Side-chain edits in a minibinder against a CbrC family protein

A tryptophan in a loop of the target, a bacterial CbrC family protein, marked the site occupied by a 73-residue minibinder. Other loops at the site offered a tyrosine, acidic side chains and exposed backbone. All structures and binding effects described here came from computation, not from experiment.

Target sequence: MTLPTFKYNPDPISLHVIKKEQTTCPVCEKEREYVYHGPFYTVEDVEGICPWCIKDGSAAKKYNGVFQDDASCDDVDEEKYIDELIYRTPGYRGWQQEYWLSHCGDFCAIVQYVGWKEIEHLEEELTEDIEDICSGGGLTKENLKQWLVNGGYLQGYLFQCVYCNKHRLYIDAS

Starting binder: RKHPVKLDKEEFVKFMKKREPEYTEEELEAVFDVLERNMMNPDEGVVIVNVGDEPLRQHREFVRGLVEMFRAR

Folding the sequences together gives this model.
């Protein structure tokens, strides 16, 4: 069975939020070979959701839950994009509440957990985001480069515009 | 401007009660549990909240949504 694709999360296996694992999905009640291990905000603590039930919105509907918070994302005017992100997109895990970046009037795709080593080749492209991060966090660019480590105190989340492919960077701290 | 603070459940409830006095302690404890289980690699028993003006406003909106989720069941 081919894993569904997600516009805003194109490789959720690499983000460790979908794993190859035999399970019975509590939503569709079918045996599946993939399981979602990412955030899901609902009253019940639900395990074993399959990616197919994320894609078609049935998981969010059954549990009256959300995969993202619409107050924790960039402004996007188009309601269908918001609906797709909130109810039909696997999330990523942050040290803190996840945030979702936008570009070109739509949400970006989350592509990678990063430290500086992973994104140093993108420094010029990320200039605006780096400046905003340093200004907002009281950091010098040198401190950011030193402290931004995948899995470390400062964690980066690399996004990519789904239209122009420009990269964007978000960070949080543990 | 971001200013992260680690709060255990008791600290989280006190923090939120000051700002949202209409929520019950039980509701805020339930919200804490939802937040904690959804973090990347949580320290057992804490959540991280940004207390800067804009991040705190965003956090309060998310907490409101979770409280409403519990009230609707």

Each mutant was made from the reference, meaning the best design so far, and compared with it. Edits always refer to binder residues.

The first mutant carried M39D, at a loop methionine whose backbone hydrogen-bonded to target R93. It was predicted to bind far more weakly than the starting design, and no reliable binding pose emerged. The old bond needed no particular side chain, so the likely problem was the cost of partly burying a negative charge.

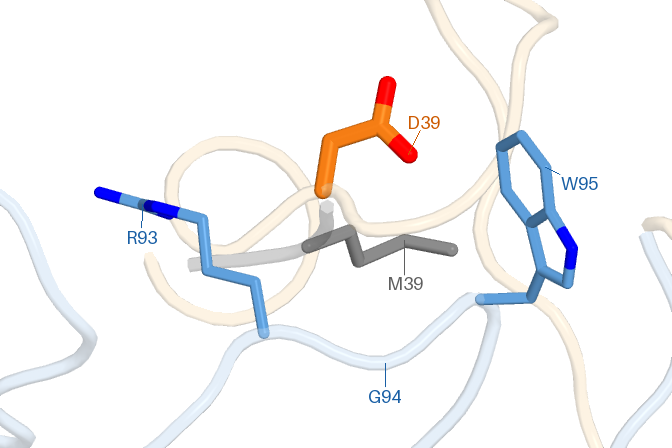
M39D is overlaid on the reference pose near target R93, G94 and W95, with the old side chain gray, the new one orange and target residues blue. These views use one predicted model apiece and draw its polar contacts as dashes; the text goes by what most predictions agree on, which may be fewer bonds.

R1G removed the side chain of the binder's first residue, which only grazed target G136. The edit was predicted to stabilize the complex, and this mutant became the reference. G1 took over from binder K2 a backbone hydrogen bond with G136, while binder P4 settled against target A173 and binder N50 lost its bond to target Q96. Glycine's flexibility may have let the chain end fit more comfortably.

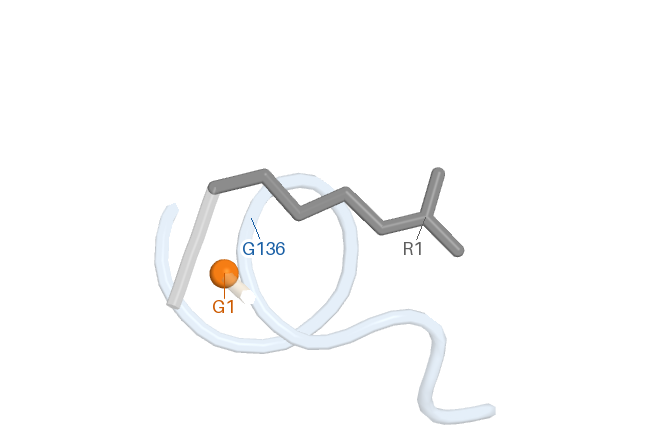
R1G is shown beside target G136.

M40L and P42W came together in one loop. M40 lay against target R93, G94, W95, Q155 and Y157, while P42 brushed R93. The pair was predicted to destabilize the complex greatly. W42 met target W95 and S174, but L40 no longer reached Q155 or Y157, and binder N41 lost W95. Either the shorter leucine or the loss of proline's rigidity could have been responsible.

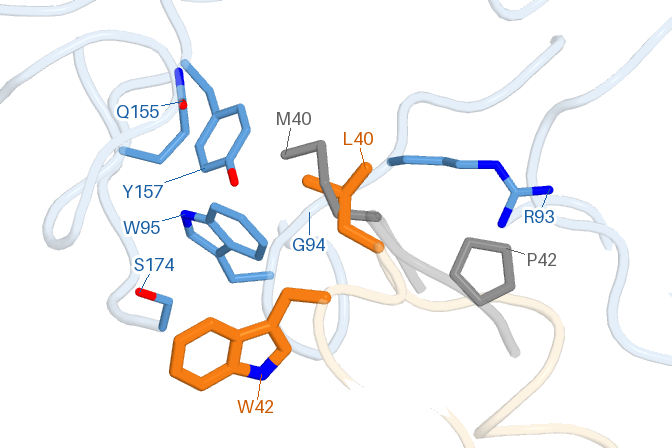
M40L and P42W appear with target R93, G94, W95, Q155, Y157 and S174.

The next mutant combined R37F and N41E. R37, on the second helix, formed a salt bridge with target D45 and hydrogen bonds to the backbone of T42 and E44; N41 rested on target W95. Predicted binding was much weaker, with no dependable placement of the binder. Phenylalanine cannot supply arginine's charge or side-chain hydrogen bonds, though the glutamate may also have contributed.

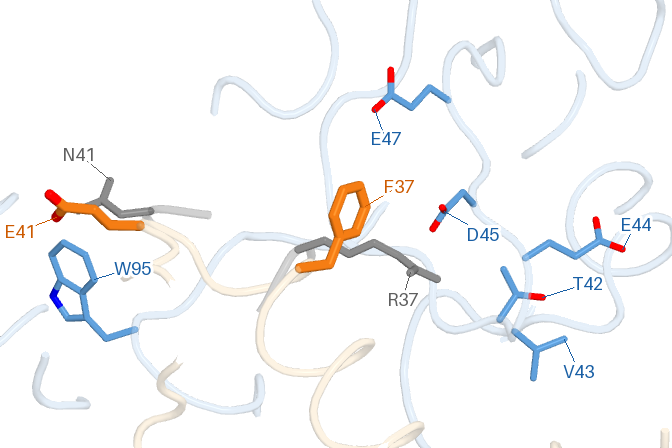
R37F and N41E are shown with target T42 through D45, E47 and W95.

M40Y and I48T changed residues that both leaned on target W95, with I48 also touching Q96 and S174 from the binder's second strand. A large destabilization was predicted. Y40 kept W95 but missed target Q155 and Y157, and T48 retained only Q96. Poorer hydrophobic packing around the tryptophan was a plausible cause, although the edits were not tested separately.

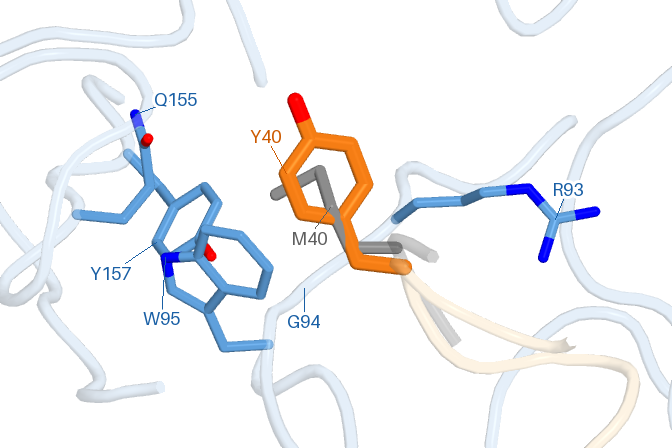
M40Y is shown among target R93, G94, W95, Q155 and Y157.

L35V and Q58M altered helical positions with only faint contacts, L35 to target Q97 and Q58 to target A71 and Y99. Predicted binding was essentially unchanged, so the reference stayed. V35 made no lasting contact and M58 skimmed Q97. These peripheral positions apparently tolerated the pair, and extra packing by binder P4 and M39 brought no clear benefit.

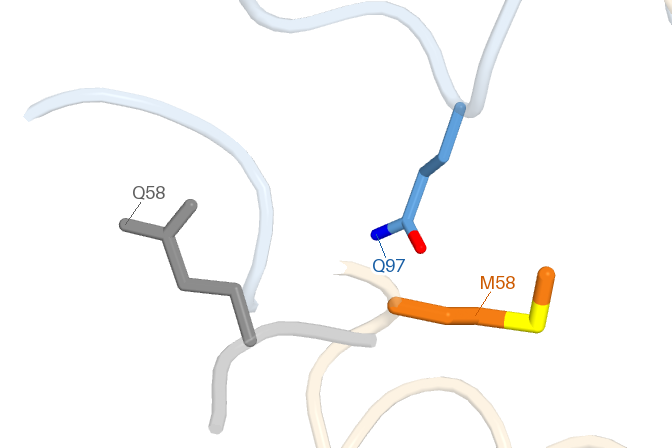
Q58M appears near target Q97, with the reference binder overlaid on the new pose.

I48F enlarged the strand residue lying against target W95, Q96 and S174, while E61V replaced a third-helix glutamate that touched target A71. This mutant was predicted to bind far more weakly and had no convincing bound arrangement. An aromatic ring may have been too bulky beside W95, but the valine's share was unknown.

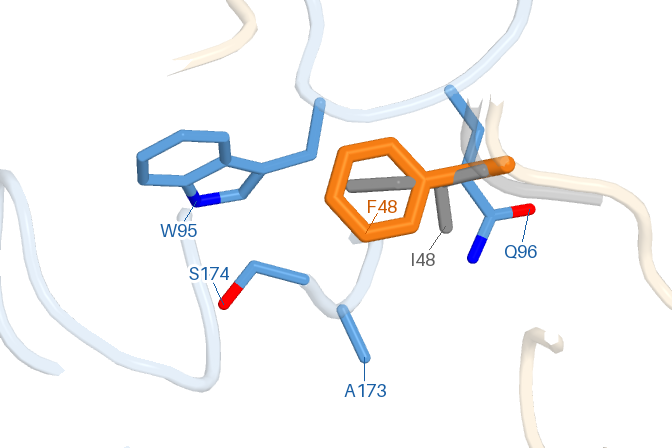
I48F is shown with target W95, Q96, A173 and S174.

G1S and R37N changed the glycine bonded to target G136 and the arginine that engaged target T42, E44 and D45. Together they were predicted to destabilize the complex severely. The pose was too uncertain to assign contacts. Asparagine is polar, but probably too short to span arginine's partners, and it lacks the charge; an effect of the serine could not be excluded.

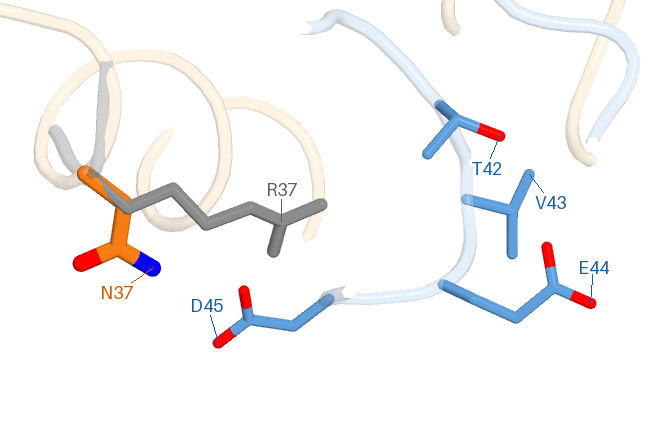
R37N is overlaid on the reference pose beside target T42 through D45.

R37E and M40E put acids in place of the arginine paired with target D45 and the methionine lying along target R93 to W95. Far weaker binding was predicted, without a trustworthy pose. E37 would be expected to repel D45, and E40 would bring charge into a closely packed spot, so either might have sufficed.

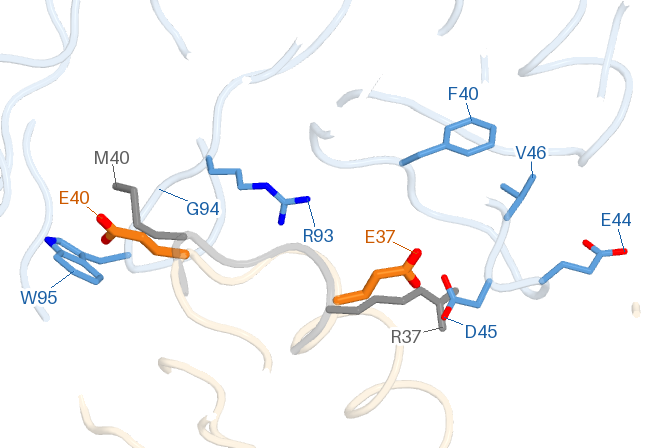
M40E and R37E are overlaid on the reference pose near target F40, E44 through V46 and R93 through W95.

R37V was paired with Q58L, replacing the partner of target D45 and a glutamine that lightly met target A71 and Y99. The complex was predicted to be much less stable, and its geometry was unresolved. Every mutant lacking R37 had fared similarly, which suggested that its polar network mattered, although each carried a second edit.

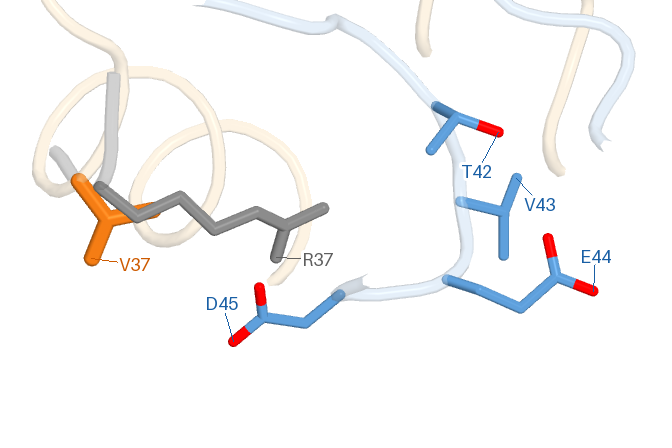
R37V is overlaid on the reference pose next to target T42 through D45.

In M39Q with E61V, the old residues supplied a backbone hydrogen bond to target R93 and packing against target A71, respectively. The mutant was predicted to bind more weakly. Q39 kept the bond, but V61 scarcely reached A71, and binder G1 lost its bond to target G136. Those losses, or greater polarity at position 39, may have accounted for the decline.

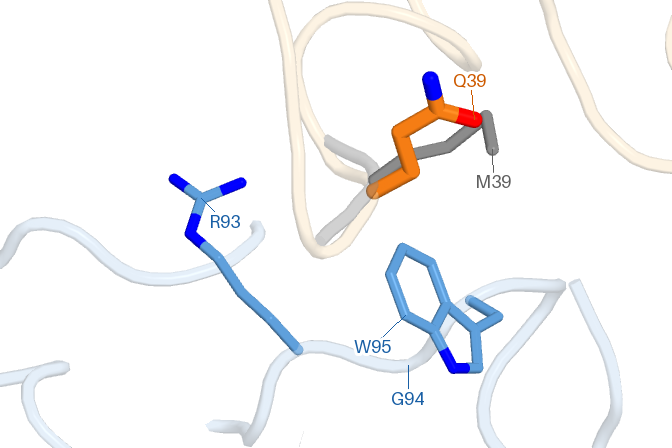
M39Q is shown with target R93, G94 and W95.

K2F, near the chain's start, and G65K, on the third helix, changed residues that had no persistent target contact in the reference. The pair was predicted to stabilize the complex and was carried forward in the new reference. F2 nestled among target I133, G137, L139 and I171, while K65 formed salt bridges with target D69 and D70. A ring on a hydrophobic patch and a positive charge beside acids both made chemical sense, but neither could be credited alone.

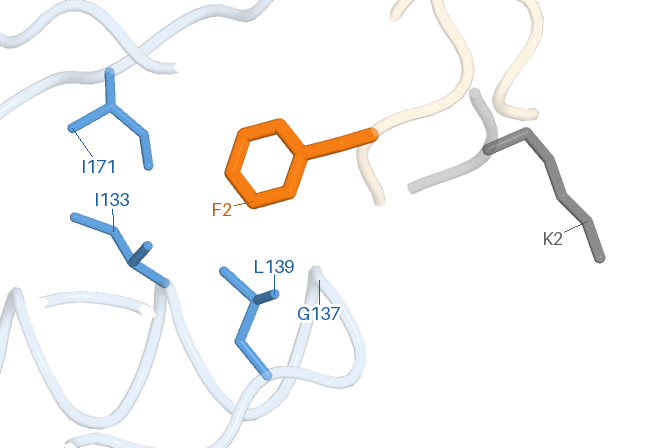
K2F appears among target I133, G137, L139 and I171, with the previous binder overlaid on the new pose.

M39L and N41S edited the loop where M39 bonded through its backbone to target R93 and N41 touched target W95. The prediction was for about the same binding, and neither edit was kept. L39 lay against target Q96 and Q97, whereas S41 hardly met W95. Gains and losses may have cancelled, with leucine preserving methionine's nonpolar character.

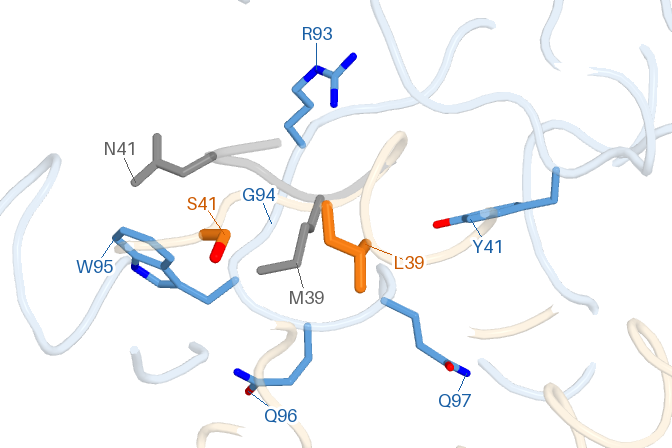
M39L and N41S are shown with target Y41 and R93 through Q97.

Q58N shortened a side chain in glancing contact with target D69, A71, S72 and Y99. This single edit was predicted to destabilize the complex. N58 retained only a faint touch on A71. Reach may have mattered, though such marginal contacts did not clearly explain the result.

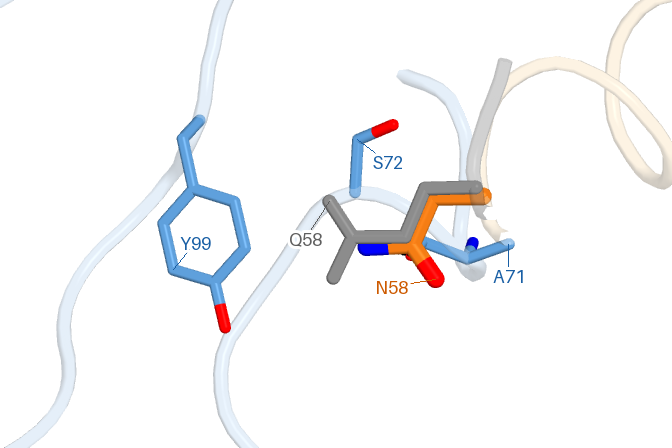
Q58N is shown near target A71, S72 and Y99.

V34I enlarged a second-helix residue resting on target Y41, and F70V shrank a third-helix residue resting on target V43. The mutant was predicted to bind more tightly and became the reference. I34 covered Y41, T42 and V43, while V70 nearly lost V43. Binder R37 added a hydrogen bond to the V43 backbone, and binder M69 gained contact with Y41. The edits together may have seated this target loop more snugly.

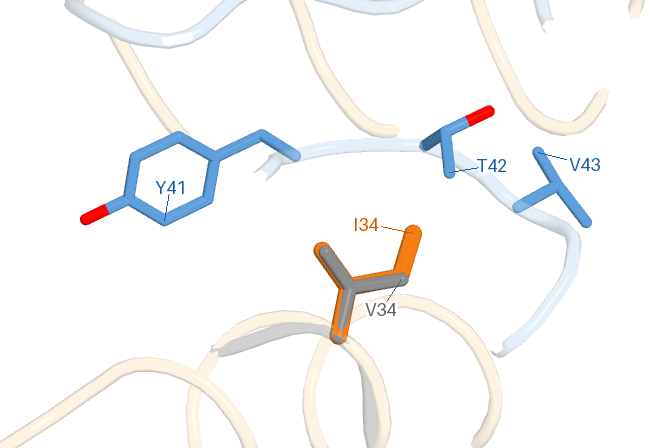
V34I appears against target Y41, T42 and V43.

Q58D and M69I both lay on the third helix, where Q58 skirted target residues including D69 and A71, and M69 covered target Y41, T42 and V43. Much weaker binding was predicted. D58 had no stable contact, I69 kept only T42, and binder K65 lost its salt bridge to D69. An acid near an acidic loop and a branched replacement for flexible methionine were both plausible causes.

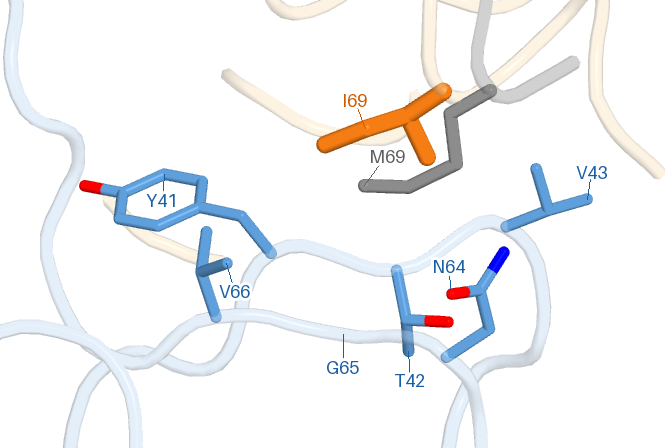
M69I is shown with target Y41 through V43 and N64 through V66.

The best design overall carried R1G, K2F, V34I, G65K and F70V. It was predicted to bind far more tightly than the start, with a confidently modelled interface.

Final binder: GFHPVKLDKEEFVKFMKKREPEYTEEELEAVFDILERNMMNPDEGVVIVNVGDEPLRQHREFVRKLVEMVRAR

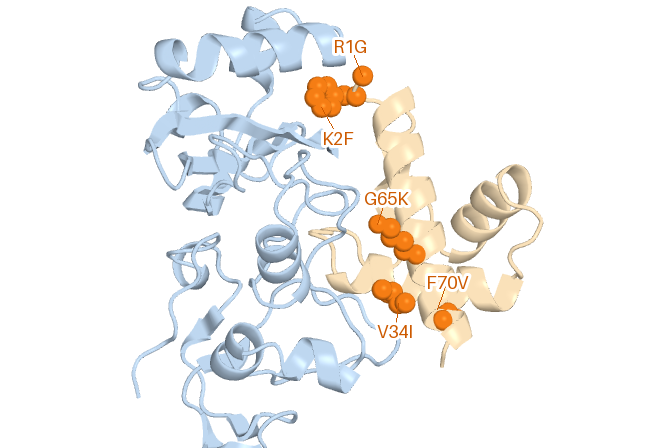
The final complex shows the target in pale blue, the binder in pale orange and side chains that differ from the start as orange spheres.

The predictions favored an arginine at binder position 37 to engage target D45 and the neighboring backbone, with methionine at 40 and isoleucine at 48 around target W95. They also favored nonpolar coverage of target Y41 to V43 by binder I34 and M69; binder N38 and F62 contacted Y41 too but were never varied. At the edges, the preferred combination was glycine at 1, an aromatic ring at 2 for the hydrophobic patch, and lysine at 65 for target D69 and D70. Aspartate at 39 and asparagine at 58 were disfavored on their own. Paired edits, with less certain attribution, argued against replacing R37, reshaping M40, I48 or M69, or adding acids near the target's acidic loops.